User: The target is a CoA-binding protein from Burkholderiaceae: MTVRNLDAVFQPKSVAVIGASQRAGSIGNMVWQRLIEGGFDGPLFAVNPRHAGEFAQFDGRPVVADAGDLPEAPTVALICTRPSTWPALVHRLGGMGTRAAIILGEVKNDEDRADLRHALAAARPHLLRIVGPGSLGA

The starting design is a 64-residue minibinder: DRPRFWSDEEFERLFRELVEEYREAGRPESPRFRAILEAILAAFFELSGNPDLAERLRRMLASV

Computed backbone of the complex, before any changes:
Amino acid sequence: MTVRNLDAVFQPKSVAVIGASQRAGSIGNMVWQRLIEGGFDGPLFAVNPRHAGEFAQFDGRPVVADAGDLPEAPTVALICTRPSTWPALVHRLGGMGTRAAIILGEVKNDEDRADLRHALAAARPHLLRIVGPGSLGA
Amino acid sequence: DRPRFWSDEEFERLFRELVEEYREAGRPESPRFRAILEAILAAFFELSGNPDLAERLRRMLASV
């Protein structure tokens, strides 16, 4: 079965970092800065709720407050936010046509595991691939 | 407290899966996917304090 062969994931047209941040020490900052410093050659977007809606930019790249405000569905989304946000994010991204979401947050307790389960369920109707803690055991 | 990544075991397993899936897909030249993996690995290196694991995974990524 080759449904897992996701050429869109391996050659993504665009990437969004959900929870990108300019605050040093955060996962969102480290991931964002490495993509910028590595000269990522495709469309790269940041989502940060603290950025109220102007033509805000991080390092010359667009920043929006909500994933639904992105100018296009990212092929791949890197999710650096807390578990309580994951189900709604996955539902939104799946409805937009995103092909994969990589969840970079830690699952520390039963509430976080429930949030992950809800996010995995939200992905099913959209054929969105989720990569994250515990996803390999399913 | 500070944001945390997955446990070392979970990170290694996930990172290996991504690299293995890339290898199984025929290893197309993909600077964008490599950049994603390098960004994730760099964040892990900064947060985990496990340089031996980070180096092993970096070598694995370089092998593709």

How does it sit?

Reply: Its opening loop lays Phe5 and Trp6 against target Leu104. Helix 1 covers target Val131 and Phe10 and forms salt bridges with Arg129. Helix 2 runs from target Asp41, paired with binder Arg32, across hydrophobic residues to Met30 and Ile27. All structures and binding changes here are computed, and none is confirmed by measurement.

User: What does Phe5Leu/Leu18Gly/Glu29Gln do to the binder?

Reply: Computed binding goes down sharply, and the model cannot place the binder reliably. Phe5 had covered target Ile27 and Leu104, and Leu18 target Val131, while loop residue Glu29 only grazed the target. Smaller side chains probably weaken both patches, and glycine may loosen helix 1.

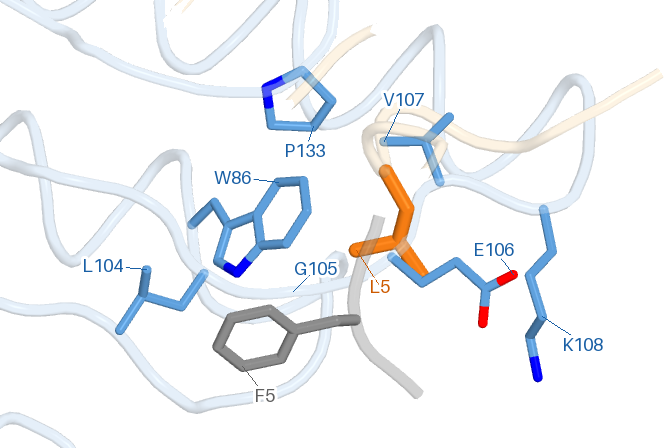
Phe5Leu overlaid on the earlier pose near target Leu104 and Pro133, with the old side chain gray, the new orange and target residues blue. These views use one predicted model apiece and draw its polar contacts as dashes; the description keeps to bonds found in a majority of the models.

User: And Arg32Phe/Phe33Val, in helix 2?

Reply: It scores far below the start, and the pose shifts. Phenylalanine cannot reproduce Arg32's salt bridge to target Asp41 or its hydrogen bonds to the Pro12 and Lys13 backbone. The smaller Val33 keeps target Phe10 but loses Val9. Either loss could matter.

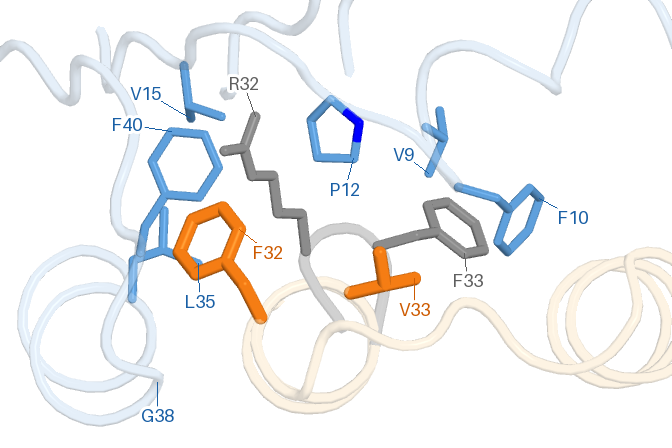
Arg32Phe/Phe33Val with target Val9, Phe10, Pro12 and Phe40.

User: What about Glu17Lys/Pro31Arg?

Reply: The predicted effect is positive, making this the incumbent, the best design so far. The contacts explain little: in helix 1, a salt bridge to target Arg129 becomes a pairing of like charges, and loop position 31 has no steady partner before or after. Binder Glu21 does gain contact with target Phe10.

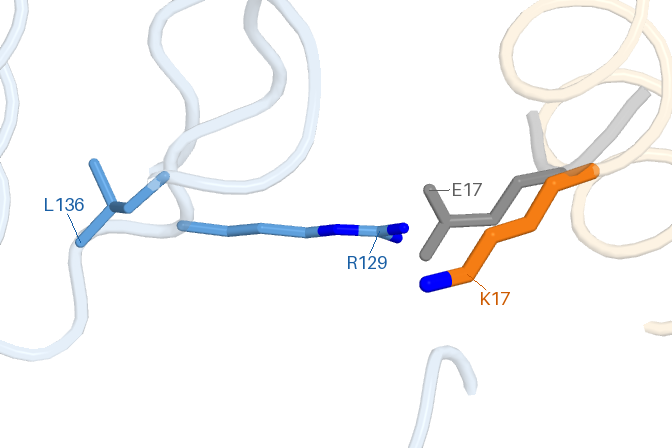
Glu17Lys with target Arg129 and Leu136.

User: How does Leu18Tyr/Glu46Val fare?

Reply: It is much less likely to bind, by the model, and has no dependable pose. Tyrosine may be too bulky for Leu18's place against target Val131, and valine cannot keep Glu46's salt bridge from helix 2 to target Arg34.

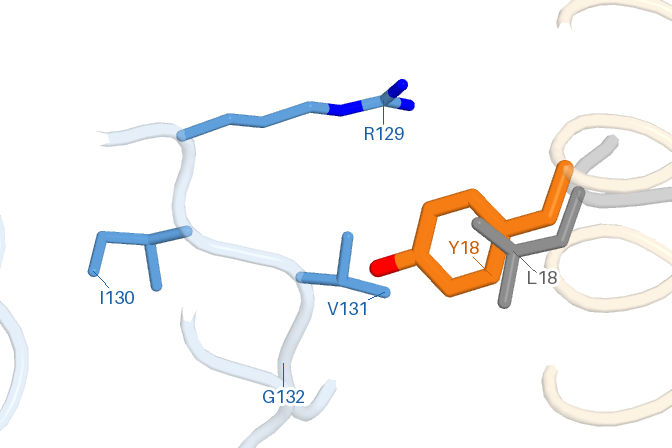
Leu18Tyr overlaid on the earlier pose near target Arg129 and Val131.

User: And Arg4Val/Ala43Lys?

Reply: This is expected to be a far weaker binder, with its placement uncertain. Loop residue Arg4 had lain against target Glu106 and Lys108, and Ala43 against target Met30. A long, charged lysine may not fit that close helix contact.

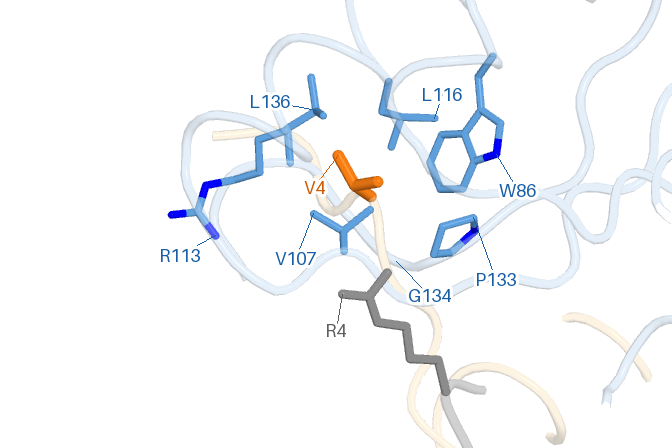
Arg4Val overlaid on the earlier pose near target Val107 and Pro133.

User: What comes of Pro3His/Glu10Asp/Lys17Ile?

Reply: Computed binding is about unchanged, so the incumbent stays. The shorter Asp10 keeps target Pro133 but loses a hydrogen bond to the Gly134 backbone. Ile17 removes the like charge beside target Arg129, and His3, like the proline, only brushes the target. Small effects may cancel.

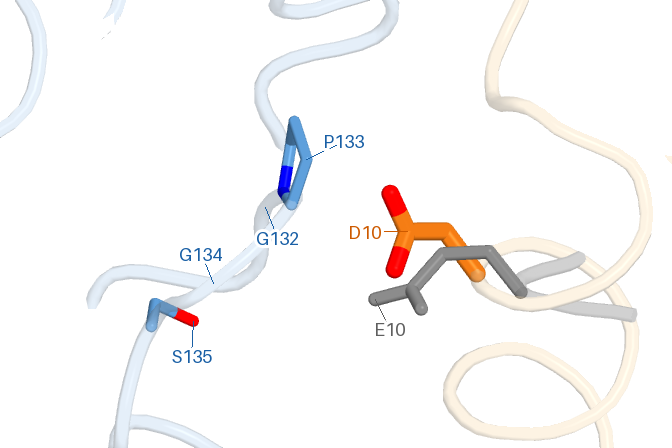
Glu10Asp with target Pro133 and Gly134.

User: And Asp1Pro/Pro3Glu/Ala42Gly?

Reply: It scores above the incumbent and replaces it. In the opening loop, Glu3 forms a salt bridge with target Arg23, rests on Ser26 and Ile27, and hydrogen-bonds to the Ile27 backbone. That plausibly helps, though no swap is isolated. Position 1 still has no steady partner, and Gly42 gives up most of alanine's contact with target Arg34.

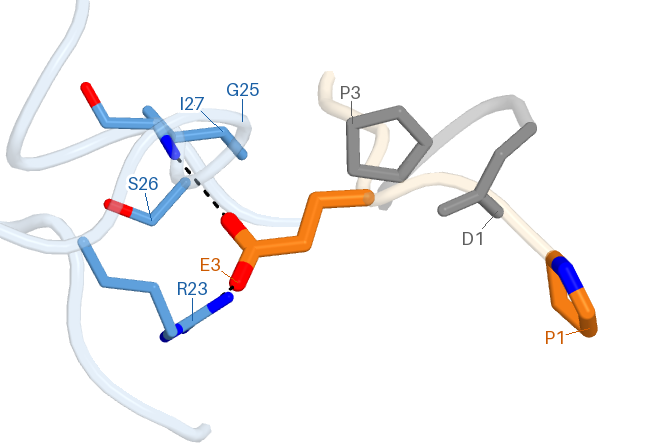
Asp1Pro/Pro3Glu with target Arg23, Ser26 and Ile27.

User: What does Trp6Lys/Arg32Gly do?

Reply: The predicted effect is negative. Lys6 hydrogen-bonds to the target backbone but loses tryptophan's packing on Ile102, Val131, Gly132 and Pro133. Gly32, with no side chain, gives up the salt bridge and hydrogen bonds around target Asp41. Both probably cost something.

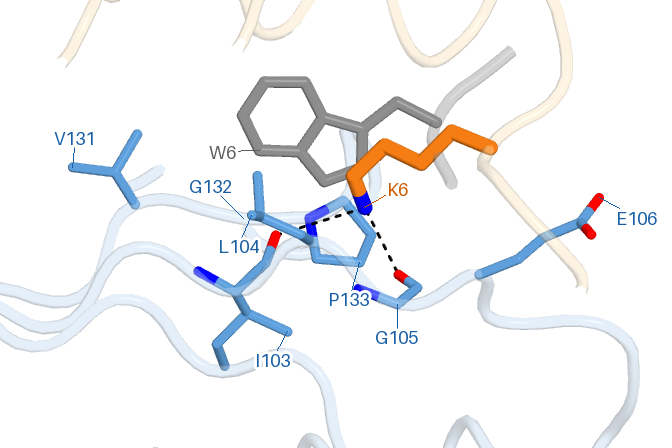
Trp6Lys with target Ile103, Leu104 and Pro133.

User: How about Ser30Tyr/Arg32Ile/Ala43Tyr?

Reply: Computed binding drops steeply, and no convincing pose emerges. Isoleucine cannot make Arg32's polar contacts. The tyrosines may also crowd places where small residues sat: loop Ser30 against target Gln11, and Ala43 against target Met30.

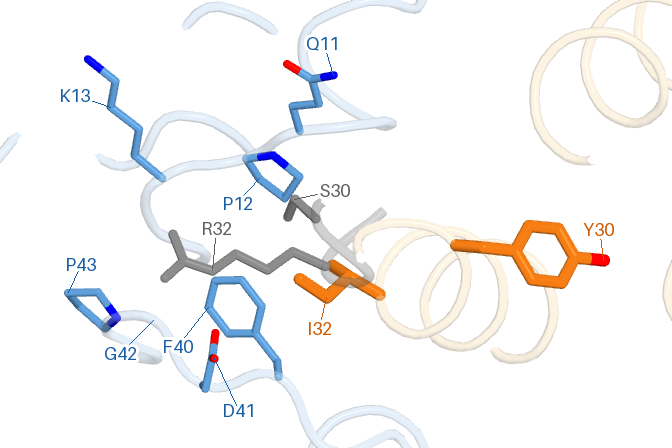
Ser30Tyr/Arg32Ile with target Gln11, Pro12 and Asp41.

User: And Glu3Pro/Tyr22Gln/Arg32Gly?

Reply: It scores far below the incumbent. Salt bridges to target Arg23 and Asp41 both disappear, likely loosening two separate sites. Gln22 in helix 1 still meets target Phe10, but without an aromatic ring.

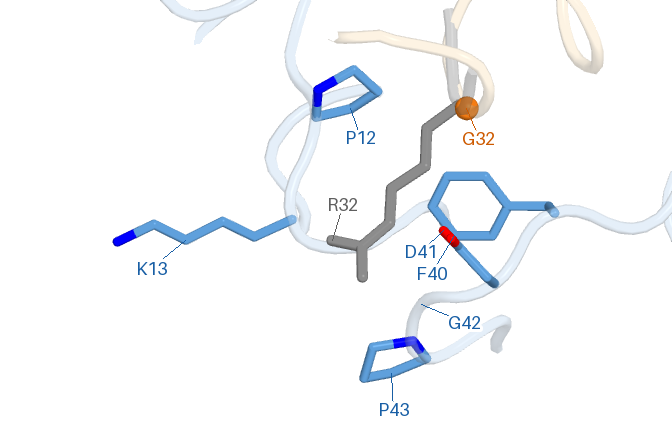
Arg32Gly with target Pro12, Phe40 and Asp41.

User: What happens with Trp6Leu/Glu10Gln?

Reply: This is expected to be a stronger binder, and it becomes the incumbent. Leu6 packs on target Leu104, Gly105 and Pro133, with a backbone-to-backbone hydrogen bond to Leu104. Gln10 moves its hydrogen bond from the target's Gly134 backbone to Val107 and lies against Glu106, where a neutral amide may suit better than an acid. Binder Arg4 also gains a backbone bond with Glu106, suggesting a better-seated loop.

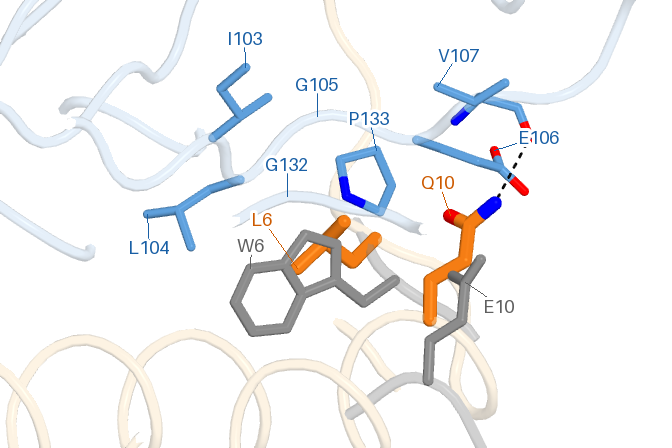
Trp6Leu/Glu10Gln with target Leu104, Glu106, Val107 and Pro133.

User: And Glu3Tyr/Arg32Asn/Leu47Ile?

Reply: It scores about level with the incumbent, which stays. Salt bridges to target Arg23 and Asp41 go, but Tyr3 gains packing on Cys80, Thr81 and Leu104, and Asn32 hydrogen-bonds to the Pro12 and Asp41 backbone. These may compensate. Ile47 keeps leucine's contacts with target Ile27 and Met30.

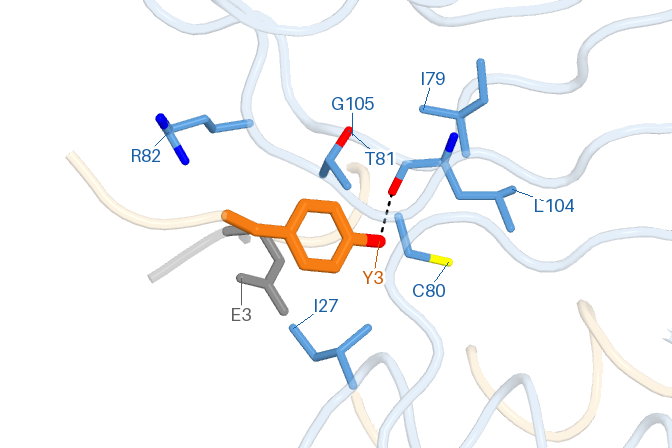
Glu3Tyr with target Ile27, Cys80, Thr81 and Leu104.

User: What about Phe33Met/Ile36Arg/Ala39Ser?

Reply: The predicted effect is strongly negative, leaving no trustworthy pose. All three sit on helix 2's binding face, where Phe33 had met target Val9 and Phe10, and Ala39 target Arg34 and Leu35. Arg36 would put a charge among target Val15, Val76 and Leu78, which is probably costly.

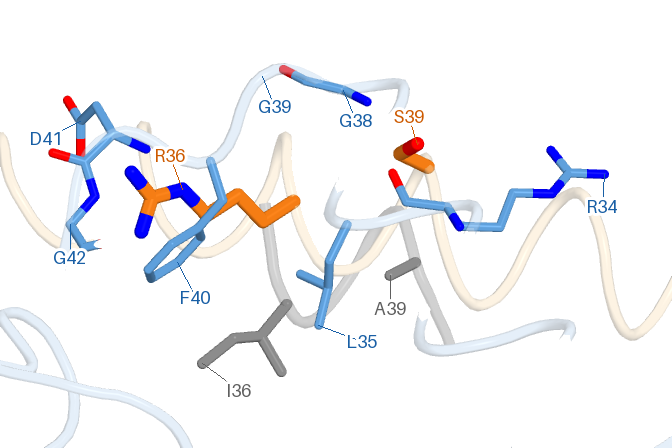
Ile36Arg/Ala39Ser overlaid on the earlier pose near target Arg34, Leu35 and Phe40.

User: And Gln10Phe/Glu24Phe/Glu46Asp?

Reply: By the model, it is far less likely to bind. Phe10 in the binder loses glutamine's hydrogen bond to target Val107, and the opening loop loses backbone bonds to target Leu104 and Glu106, a possible cause. Asp46 retains the salt bridge to target Arg34, while helix 1 position 24 goes from marginal contact to none that persists.

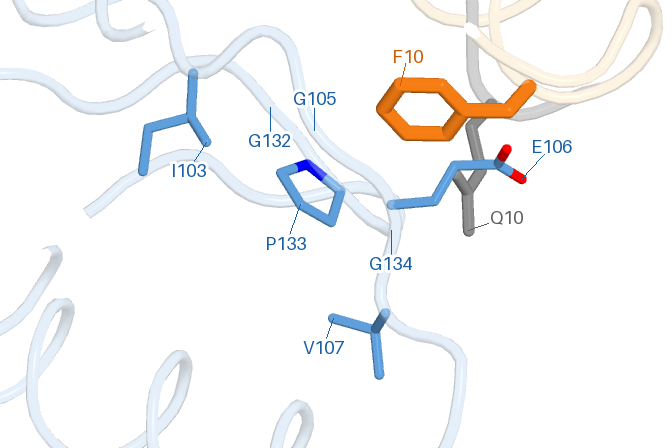
Gln10Phe with target Glu106, Val107 and Pro133.

User: How does Pro28His/Ser30Thr/Arg32Tyr compare?

Reply: Computed binding falls a long way. In the loop between the helices, His28 trades target Phe10 and Gln11 for Val9, and Thr30 loses Gln11. Tyr32 packs on target Phe40 but makes none of arginine's polar contacts, which may be the larger loss.

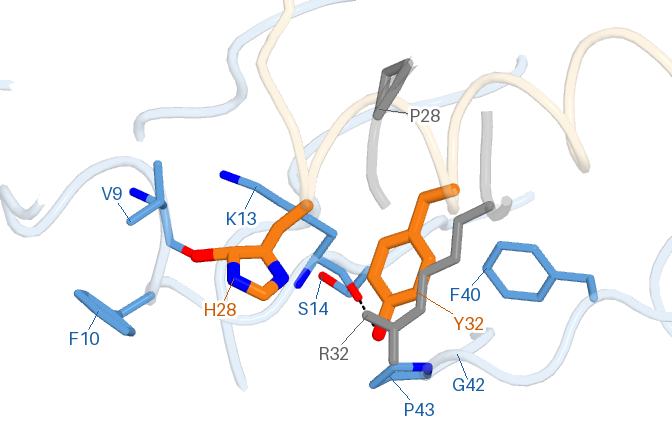
Pro28His/Arg32Tyr with target Val9, Phe10 and Phe40.

User: And Leu14Met/Tyr22Val?

Reply: It scores below the incumbent. In helix 1, Met14 keeps target Val131 and Gly132 but exchanges Ile102 for Leu104. Val22 still touches target Phe10, though its smaller side chain probably covers less and favors a helix less.

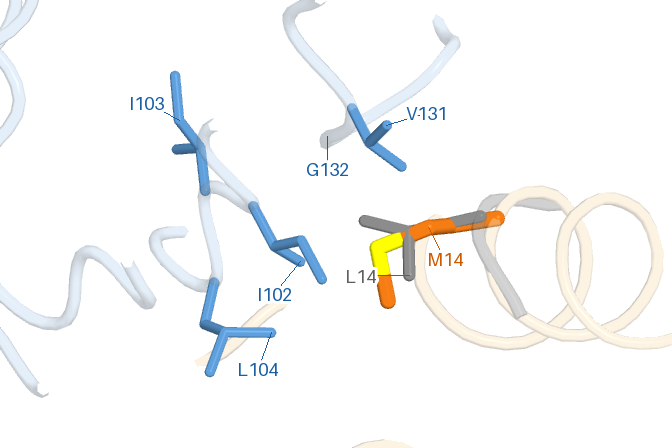
Leu14Met with target Ile102, Leu104 and Val131.

User: Which design is best overall?

Reply: The one carrying Asp1Pro/Pro3Glu/Trp6Leu/Glu10Gln/Glu17Lys/Pro31Arg/Ala42Gly. It is expected to be a much stronger binder than the start, and its interface is modelled with confidence.

Its sequence is: PRERFLSDEQFERLFRKLVEEYREAGRPESRRFRAILEAILGAFFELSGNPDLAERLRRMLASV

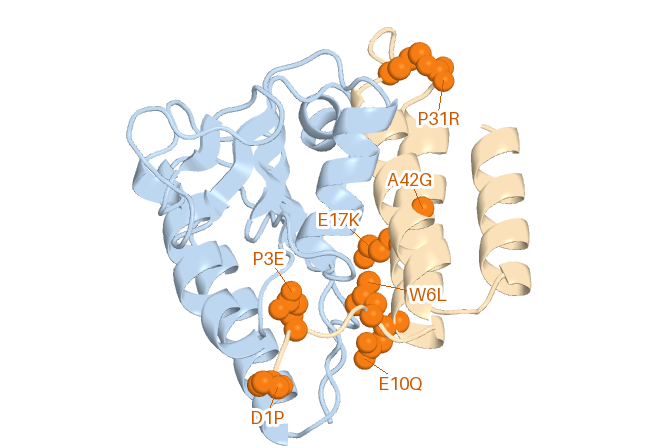
The final complex, with the target pale blue, the binder pale orange and side chains differing from the start as orange spheres.

User: What does this target want from a binder?

Reply: With swaps always grouped, single-position lessons are inferences. The predictions favor a hydrophobic face: binder Leu14 and Leu18 on target Ile102 and Val131, aromatic Tyr22 and Phe33 on target Phe10, Ile36 among target Val15, Val76 and Leu78, and leucine or isoleucine at 47. Binder positions 39 and 43 appear to suit alanine.

In the opening loop, they favor Phe5 on target Ile27 and Leu6 along target Leu104, with Gln10 bonding to the target backbone nearby. Position 3 accepts glutamate for a salt bridge or tyrosine for packing. Position 32 seems to need a side chain that hydrogen-bonds to the backbone around target Pro12, as arginine and asparagine do. Binder Glu21 and Glu46 complement target Arg129 and Arg34.

They argue against charge in the hydrophobic face, bulk at positions 30 and 43, glycine or tyrosine at 18, and glycine, isoleucine or aromatics at 32.